# Side-chain swaps in a minibinder for an SKP1 component POZ domain-containing protein

The target is an SKP1 component POZ domain-containing protein from a marine sediment metagenome.

Target sequence: MDVNIEEREDVIVATINGVVYELSREITGGQFMELRKKAIRPVITEDESQTGRLEIDSIEFDFWNLLFRLRSPEMTREELLALPRVAYHSLTLLAGKMDNDEAQGVADFLRDNSSIFQVSLSTLEPSLDSPLATSEAVSE

Starting binder sequence: SEELERELRRLFELAEEAVERSEELFDRARREGSVRTYRLANQAEGKYYVYKEQAERVLFRLANQ

All structures and binding outcomes here are predicted, not measured.

## The target's N-terminal region and nearby helix

The first variant carries Arg9Tyr in binder helix 1, and predicted affinity rises. The arginine rests against target Val86, while the tyrosine keeps that contact and also reaches target Met1. A ring probably suits these nonpolar neighbours better than a charged side chain does. This variant becomes the parent sequence, on which subsequent swaps are made and judged.

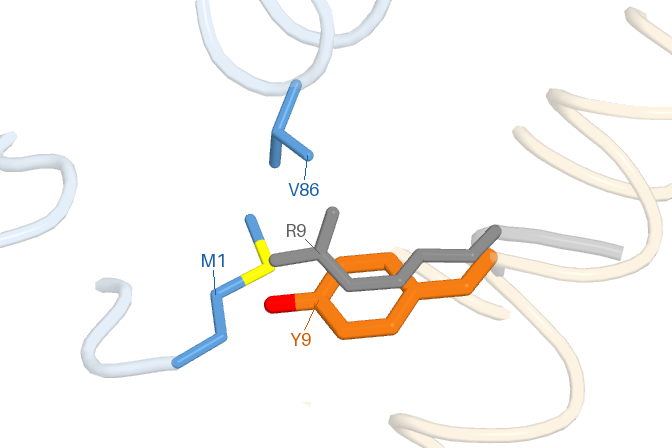
Arg9Tyr beside target Met1 and Val86, with the old side chain in gray, the new one in orange and target residues in blue. Each close-up shows one of several predicted models, with close polar atoms joined by dashes; a bond that most other predictions lack is treated as absent in the text.

Phe60Leu, in helix 2, leaves predicted affinity about level. The phenylalanine lies against target Ile5, Leu94 and Lys97, of which the leucine keeps only Lys97. The ring's extra reach appears dispensable, but with nothing gained, Phe60 stays.

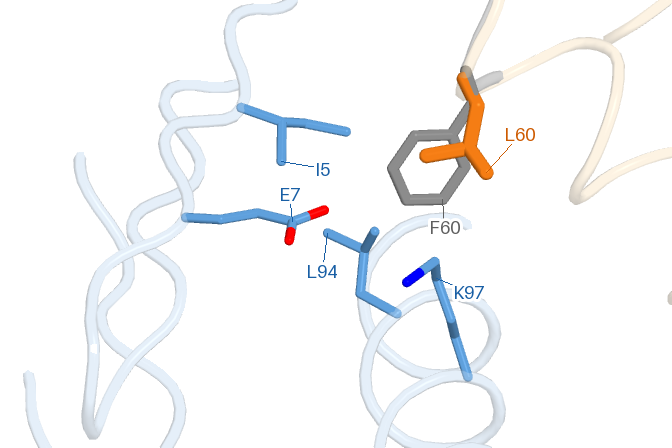
Phe60Leu with target Ile5, Glu7, Leu94 and Lys97.

## Around target Ser58

Glu45Asn, midway along helix 2, is predicted to destabilize the complex. The glutamate forms a salt bridge with target Arg41 and a hydrogen bond to the backbone of target Ser58. The shorter, neutral asparagine bonds to Ser58, but the bridge is gone and the binder shifts on the target. Losing that anchor is a plausible cause, and Glu45 is retained.

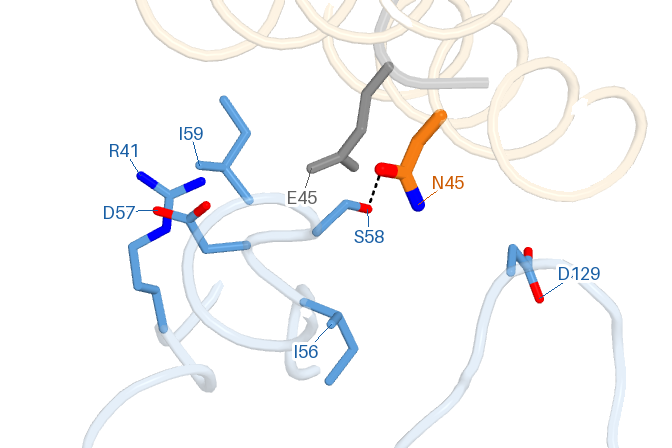
Glu45Asn among target Arg41, Asp57, Ser58 and Ile59.

## Along the target helix from Arg85 to Lys97

With Glu13Leu in helix 1, predicted affinity falls, and the swap is dropped. Either side chain only grazes target Arg85, so direct contacts explain little. The cost may come from weaker long-range attraction to that arginine, or from binder Tyr9 losing touch with target Met1.

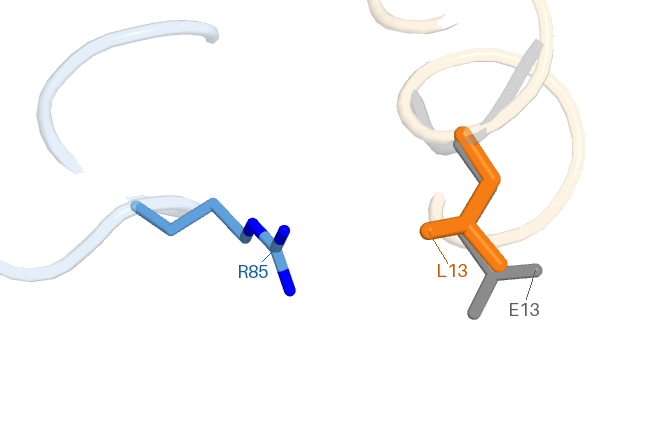
Glu13Leu near target Arg85.

Glu56Gln in helix 2 makes no appreciable difference to predicted affinity. The glutamate only skirts target Leu93 and Lys97, whereas the glutamine settles against both and hydrogen-bonds to the Leu93 backbone. The closer fit may merely offset the loss of a negative charge near the lysine. The parent sequence keeps Glu56.

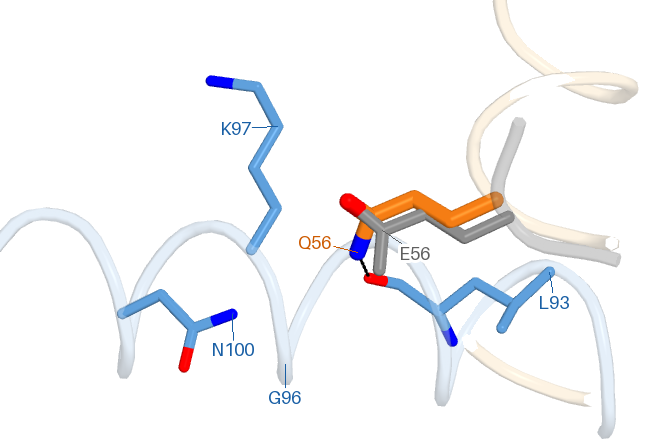
Glu56Gln with target Leu93, Gly96, Lys97 and Asn100.

Tyr9Phe is predicted neither to stabilize nor to destabilize the complex. Phenylalanine covers target Met1 and Val86 as tyrosine does, which suggests that the earlier gain comes from the ring and owes little to the hydroxyl. Tyr9 remains.

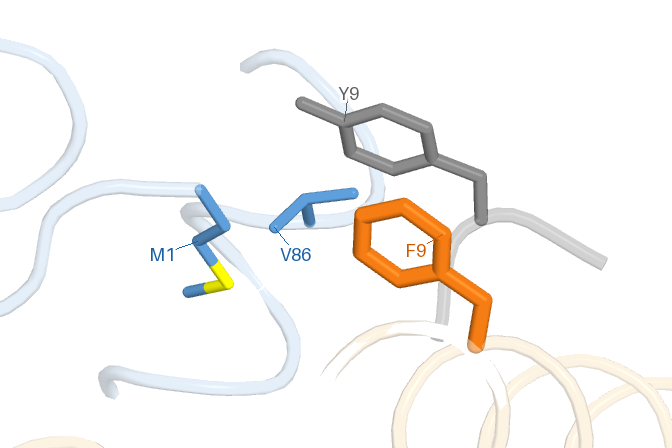
Tyr9Phe beside target Met1 and Val86.

## Target Arg41 and the stretch from Glu55 to Glu60

Predicted affinity falls with Phe26Ile, late in helix 1. The phenylalanine leans on target Arg41, which the isoleucine scarcely reaches. A flat aromatic face is a good partner for arginine, and a shorter, branched side chain probably cannot replace it. Phe26 is kept.

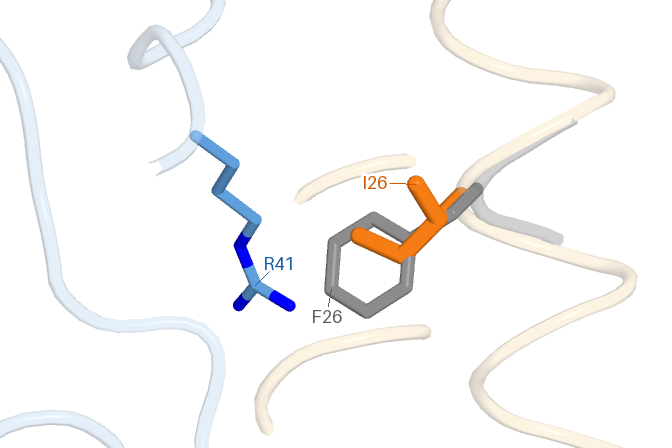
Phe26Ile next to target Arg41.

One turn further on, Arg30Glu is predicted to destabilize the complex and is set aside. The arginine only brushes target Ile44, and the glutamate finds no lasting partner. At the far end of the interface, binder Tyr9 separates from target Met1 and binder Leu62 from target Val3. The effect may be indirect, since the local contacts do not account for it.

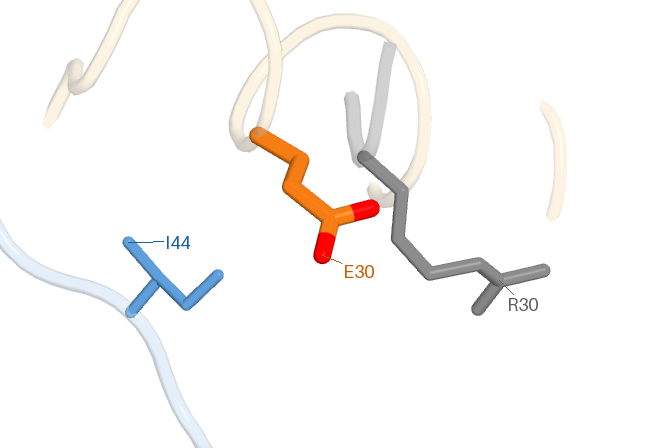
Arg30Glu near target Ile44.

Asn42Gln in helix 2 is predicted to stabilize the complex. The asparagine hydrogen-bonds to target Arg41, while the glutamine, a methylene longer, bonds to target Glu55 instead. Binder Tyr38 now hydrogen-bonds to target Arg41 and the backbone of target Pro42, and lies against Glu55. The benefit probably comes from this reorganized network as a whole. Gln42 joins Tyr9 in the parent sequence.

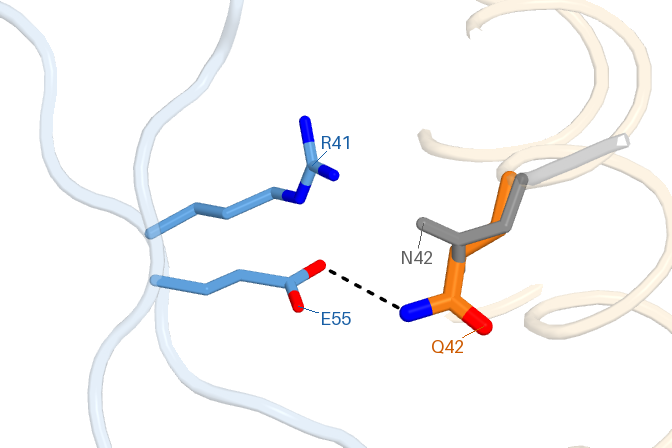
Asn42Gln with target Arg41 and Glu55.

Predicted affinity holds steady with Glu23Arg in helix 1. A marginal contact with target Ile59 gives way to a salt bridge with target Glu60. The new pair may only just repay the cost of desolvating and ordering the side chains, and the swap is not carried forward.

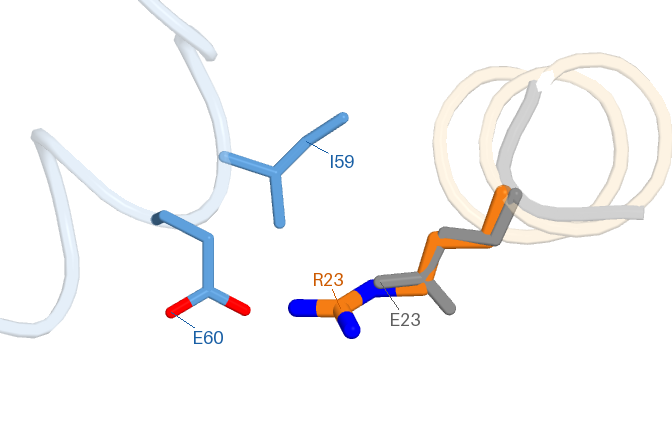
Glu23Arg near target Ile59 and Glu60.

With Glu45Asp, predicted affinity falls sharply. Aspartate keeps the charge and a hydrogen bond to target Ser58, but loses both the bond to that residue's backbone and the salt bridge to target Arg41. Binder Tyr38 also gives up its bonds to target Arg41 and Pro42. Taken with the asparagine variant, this suggests that the site needs the reach of glutamate, which stays.

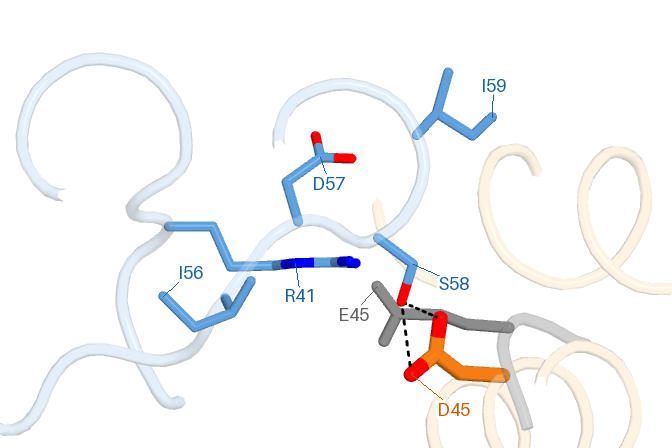
Glu45Asp among target Arg41, Asp57, Ser58 and Ile59.

## Target Arg85 and His89

Glu16Asp makes the same shortening in helix 1, and predicted affinity rises. Both acids form a salt bridge with target Arg85, and both touch and hydrogen-bond to target His89. The aspartate also nestles against Arg85, so it may hold the same partners more compactly. Elsewhere, binder Tyr49 gains contact with target Ser58, and binder Ala55 eases away from target Leu93. Asp16 enters the parent sequence.

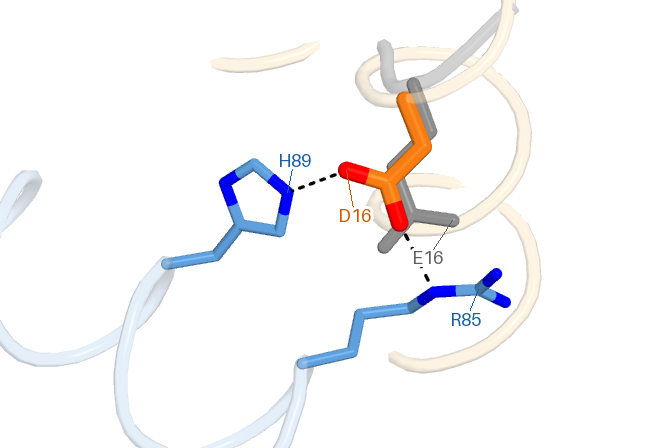
Glu16Asp with target Arg85 and His89.

## The target loop at Val43 and Ile44

Tyr38Asp, early in helix 2, is predicted to destabilize the complex severely. The tyrosine hydrogen-bonds to target Arg41 and Glu55 while lying across target Val43 and Ile44. Aspartate still touches Ile44, but it places a negative charge beside Glu55, and binder Gln42 loses its bond to that residue. Repulsion, lost packing and broken hydrogen bonds probably all contribute, and Tyr38 is retained.

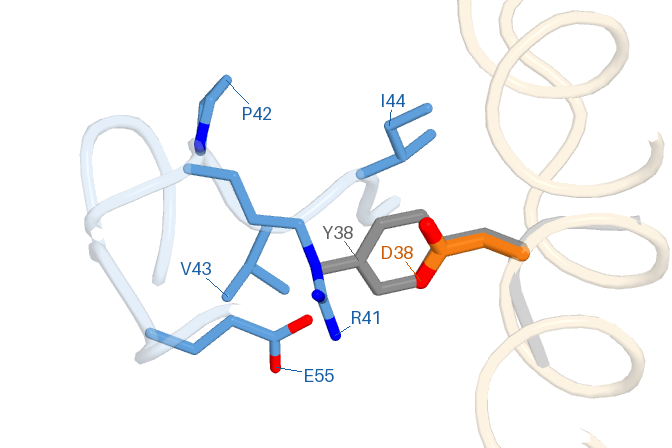
Tyr38Asp with target Arg41, Pro42, Val43, Ile44 and Glu55.

## Around target Leu93

Ala55Leu in helix 2 brings a large fall in predicted affinity and is discarded. The alanine sits just within reach of target Leu93, and the leucine presses against it. However, binder Phe12 and Leu59 both lose Leu93, and binder Asp16 no longer fits closely against target His89. The added bulk seems to prop the surfaces apart.

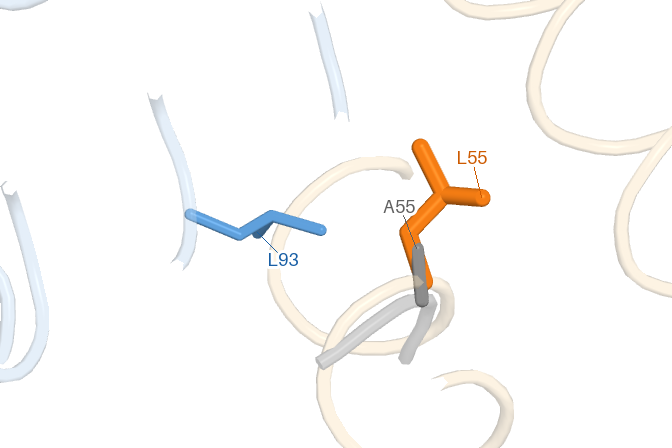
Ala55Leu beside target Leu93.

Phe12Ser in helix 1 leaves predicted affinity essentially unchanged. The phenylalanine spans target Arg85, Val86, His89 and Leu93, while serine reaches only Arg85 and Val86. Other side chains may compensate, as binder Leu8 meets target Val86 and binder Ala15 and Lys52 close on target His89. The parent sequence keeps Phe12.

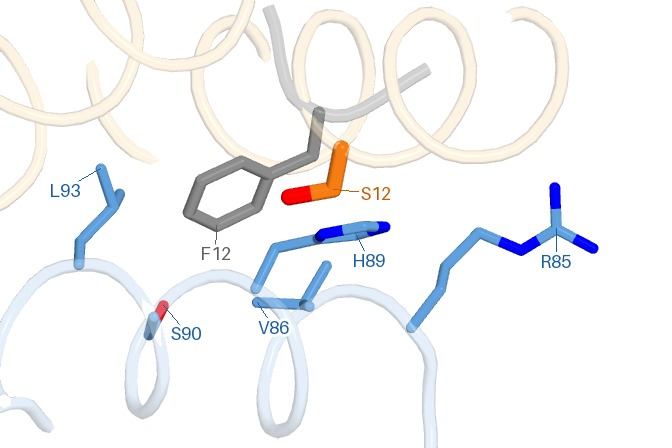
Phe12Ser with target Arg85, Val86, His89 and Leu93.

Ala55Val is predicted to destabilize the complex greatly. Like leucine, valine gains contact with target Leu93 while binder Phe12 and Leu59 lose it, and a new salt bridge from binder Glu56 to target Lys97 does not rescue the variant. Even this modest enlargement appears to crowd the site, so Ala55 stays.

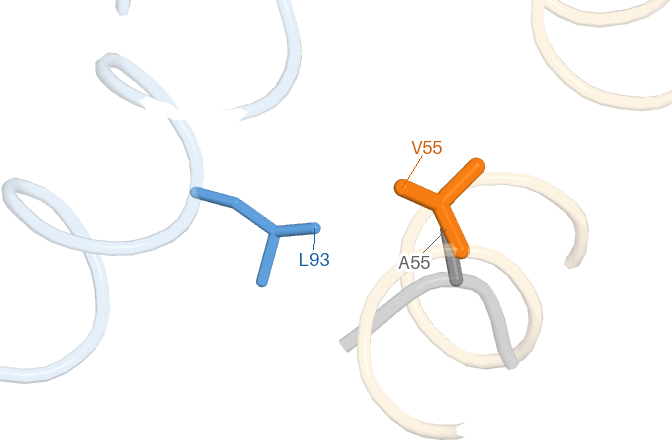
Ala55Val beside target Leu93.

## Target Ser58 and Asp62

Predicted affinity rises with Tyr49Lys in helix 2, and the parent sequence takes the lysine. Both side chains rest against target Ser58, so the contacts offer no clear explanation. A positive charge may be welcome near acidic target residues such as Asp62, although Lys49 forms no salt bridge with the target in the model.

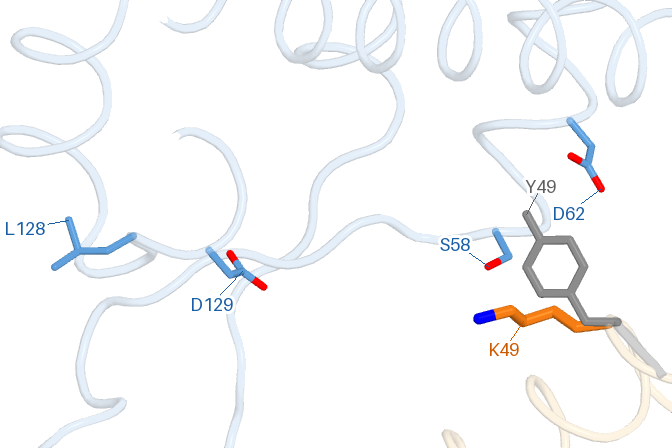
Tyr49Lys with target Ser58, Asp62, Leu128 and Asp129.

## The helix face around target His89

With Phe12Leu, predicted affinity falls, and Phe12 stays. Leucine keeps target Val86 and His89 but loses Arg85 and Leu93, while binder Tyr38 loses its bond to the backbone of target Pro42. Size alone cannot be the reason, because the smaller serine is tolerated. Perhaps leucine gives up the ring's reach while remaining too bulky to let neighbouring residues close in.

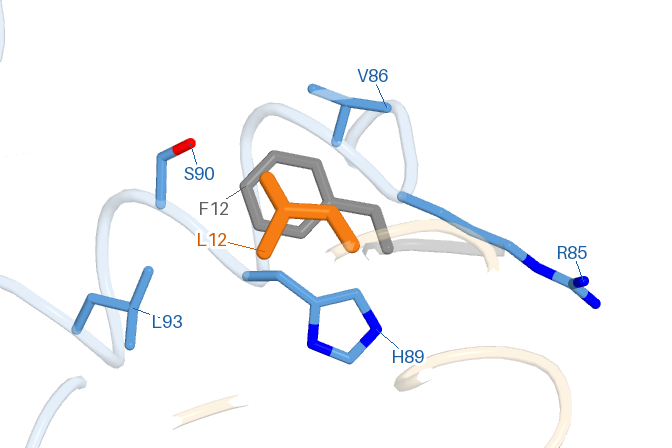
Phe12Leu with target Arg85, Val86, His89 and Leu93.

The charge reversal Asp16Lys is predicted to destabilize the complex heavily and is rejected. The salt bridge to target Arg85 gives way to a close approach of positive charges, and the hydrogen bond to target His89 disappears. Binder Phe12 also loses Arg85. Together with the glutamate and aspartate results, this points to a site that favors an acid.

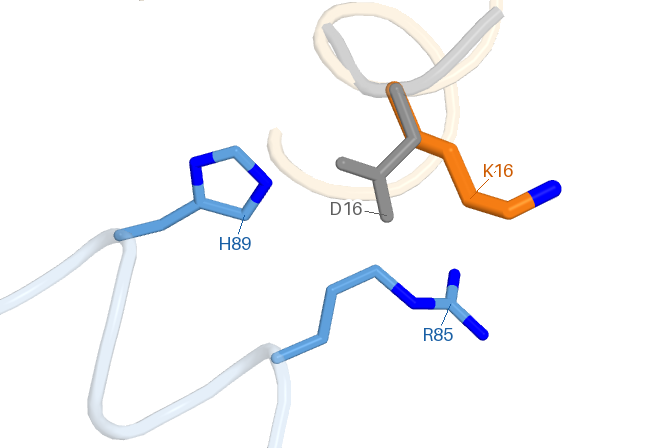
Asp16Lys with target Arg85 and His89.

## The whole interface

The best design is Arg9Tyr/Glu16Asp/Asn42Gln/Tyr49Lys. Its predicted affinity is far above that of the starting binder, and its interface is modelled with confidence.

Final binder sequence: SEELERELYRLFELADEAVERSEELFDRARREGSVRTYRLAQQAEGKYKVYKEQAERVLFRLANQ

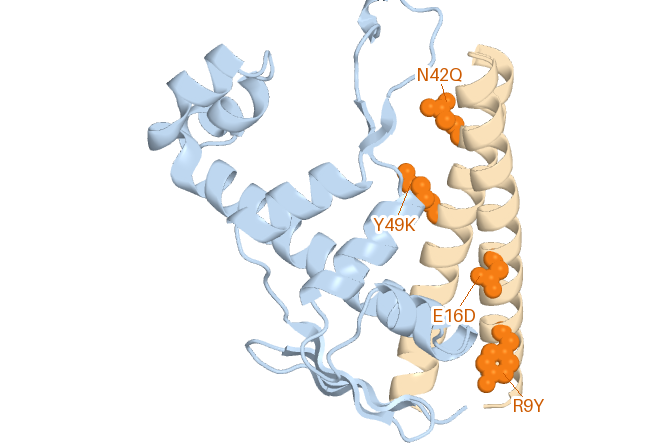
The final complex, with the target in pale blue, the binder in pale orange and the side chains that differ from the start as orange spheres.

Along the target's Arg85 to Lys97 helix and N-terminal region, the predictions favor an aromatic ring at binder position 9, over target Met1 and Val86, and a short acid at position 16, against target Arg85 and His89. They favor alanine at position 55, apparently so that binder Leu59 and Phe12 can reach target Leu93. Position 12 follows no simple size rule, accepting phenylalanine or serine better than leucine.

Around target Arg41, Glu55 and Ser58, the predictions favor a network of binder Tyr38, Gln42 and a full-length Glu45, flanked by an aromatic ring at position 26 and lysine at 49. Binder positions 23, 56 and 60 are indifferent to the single swap tried at each.

The changes to avoid most, by these predictions, are added bulk at binder position 55, aspartate at 38 or 45, and a positive charge at 16. Asparagine at 45, isoleucine at 26, leucine at 13 and glutamate at 30 are also disfavored, the last two at positions that make little direct contact with the target.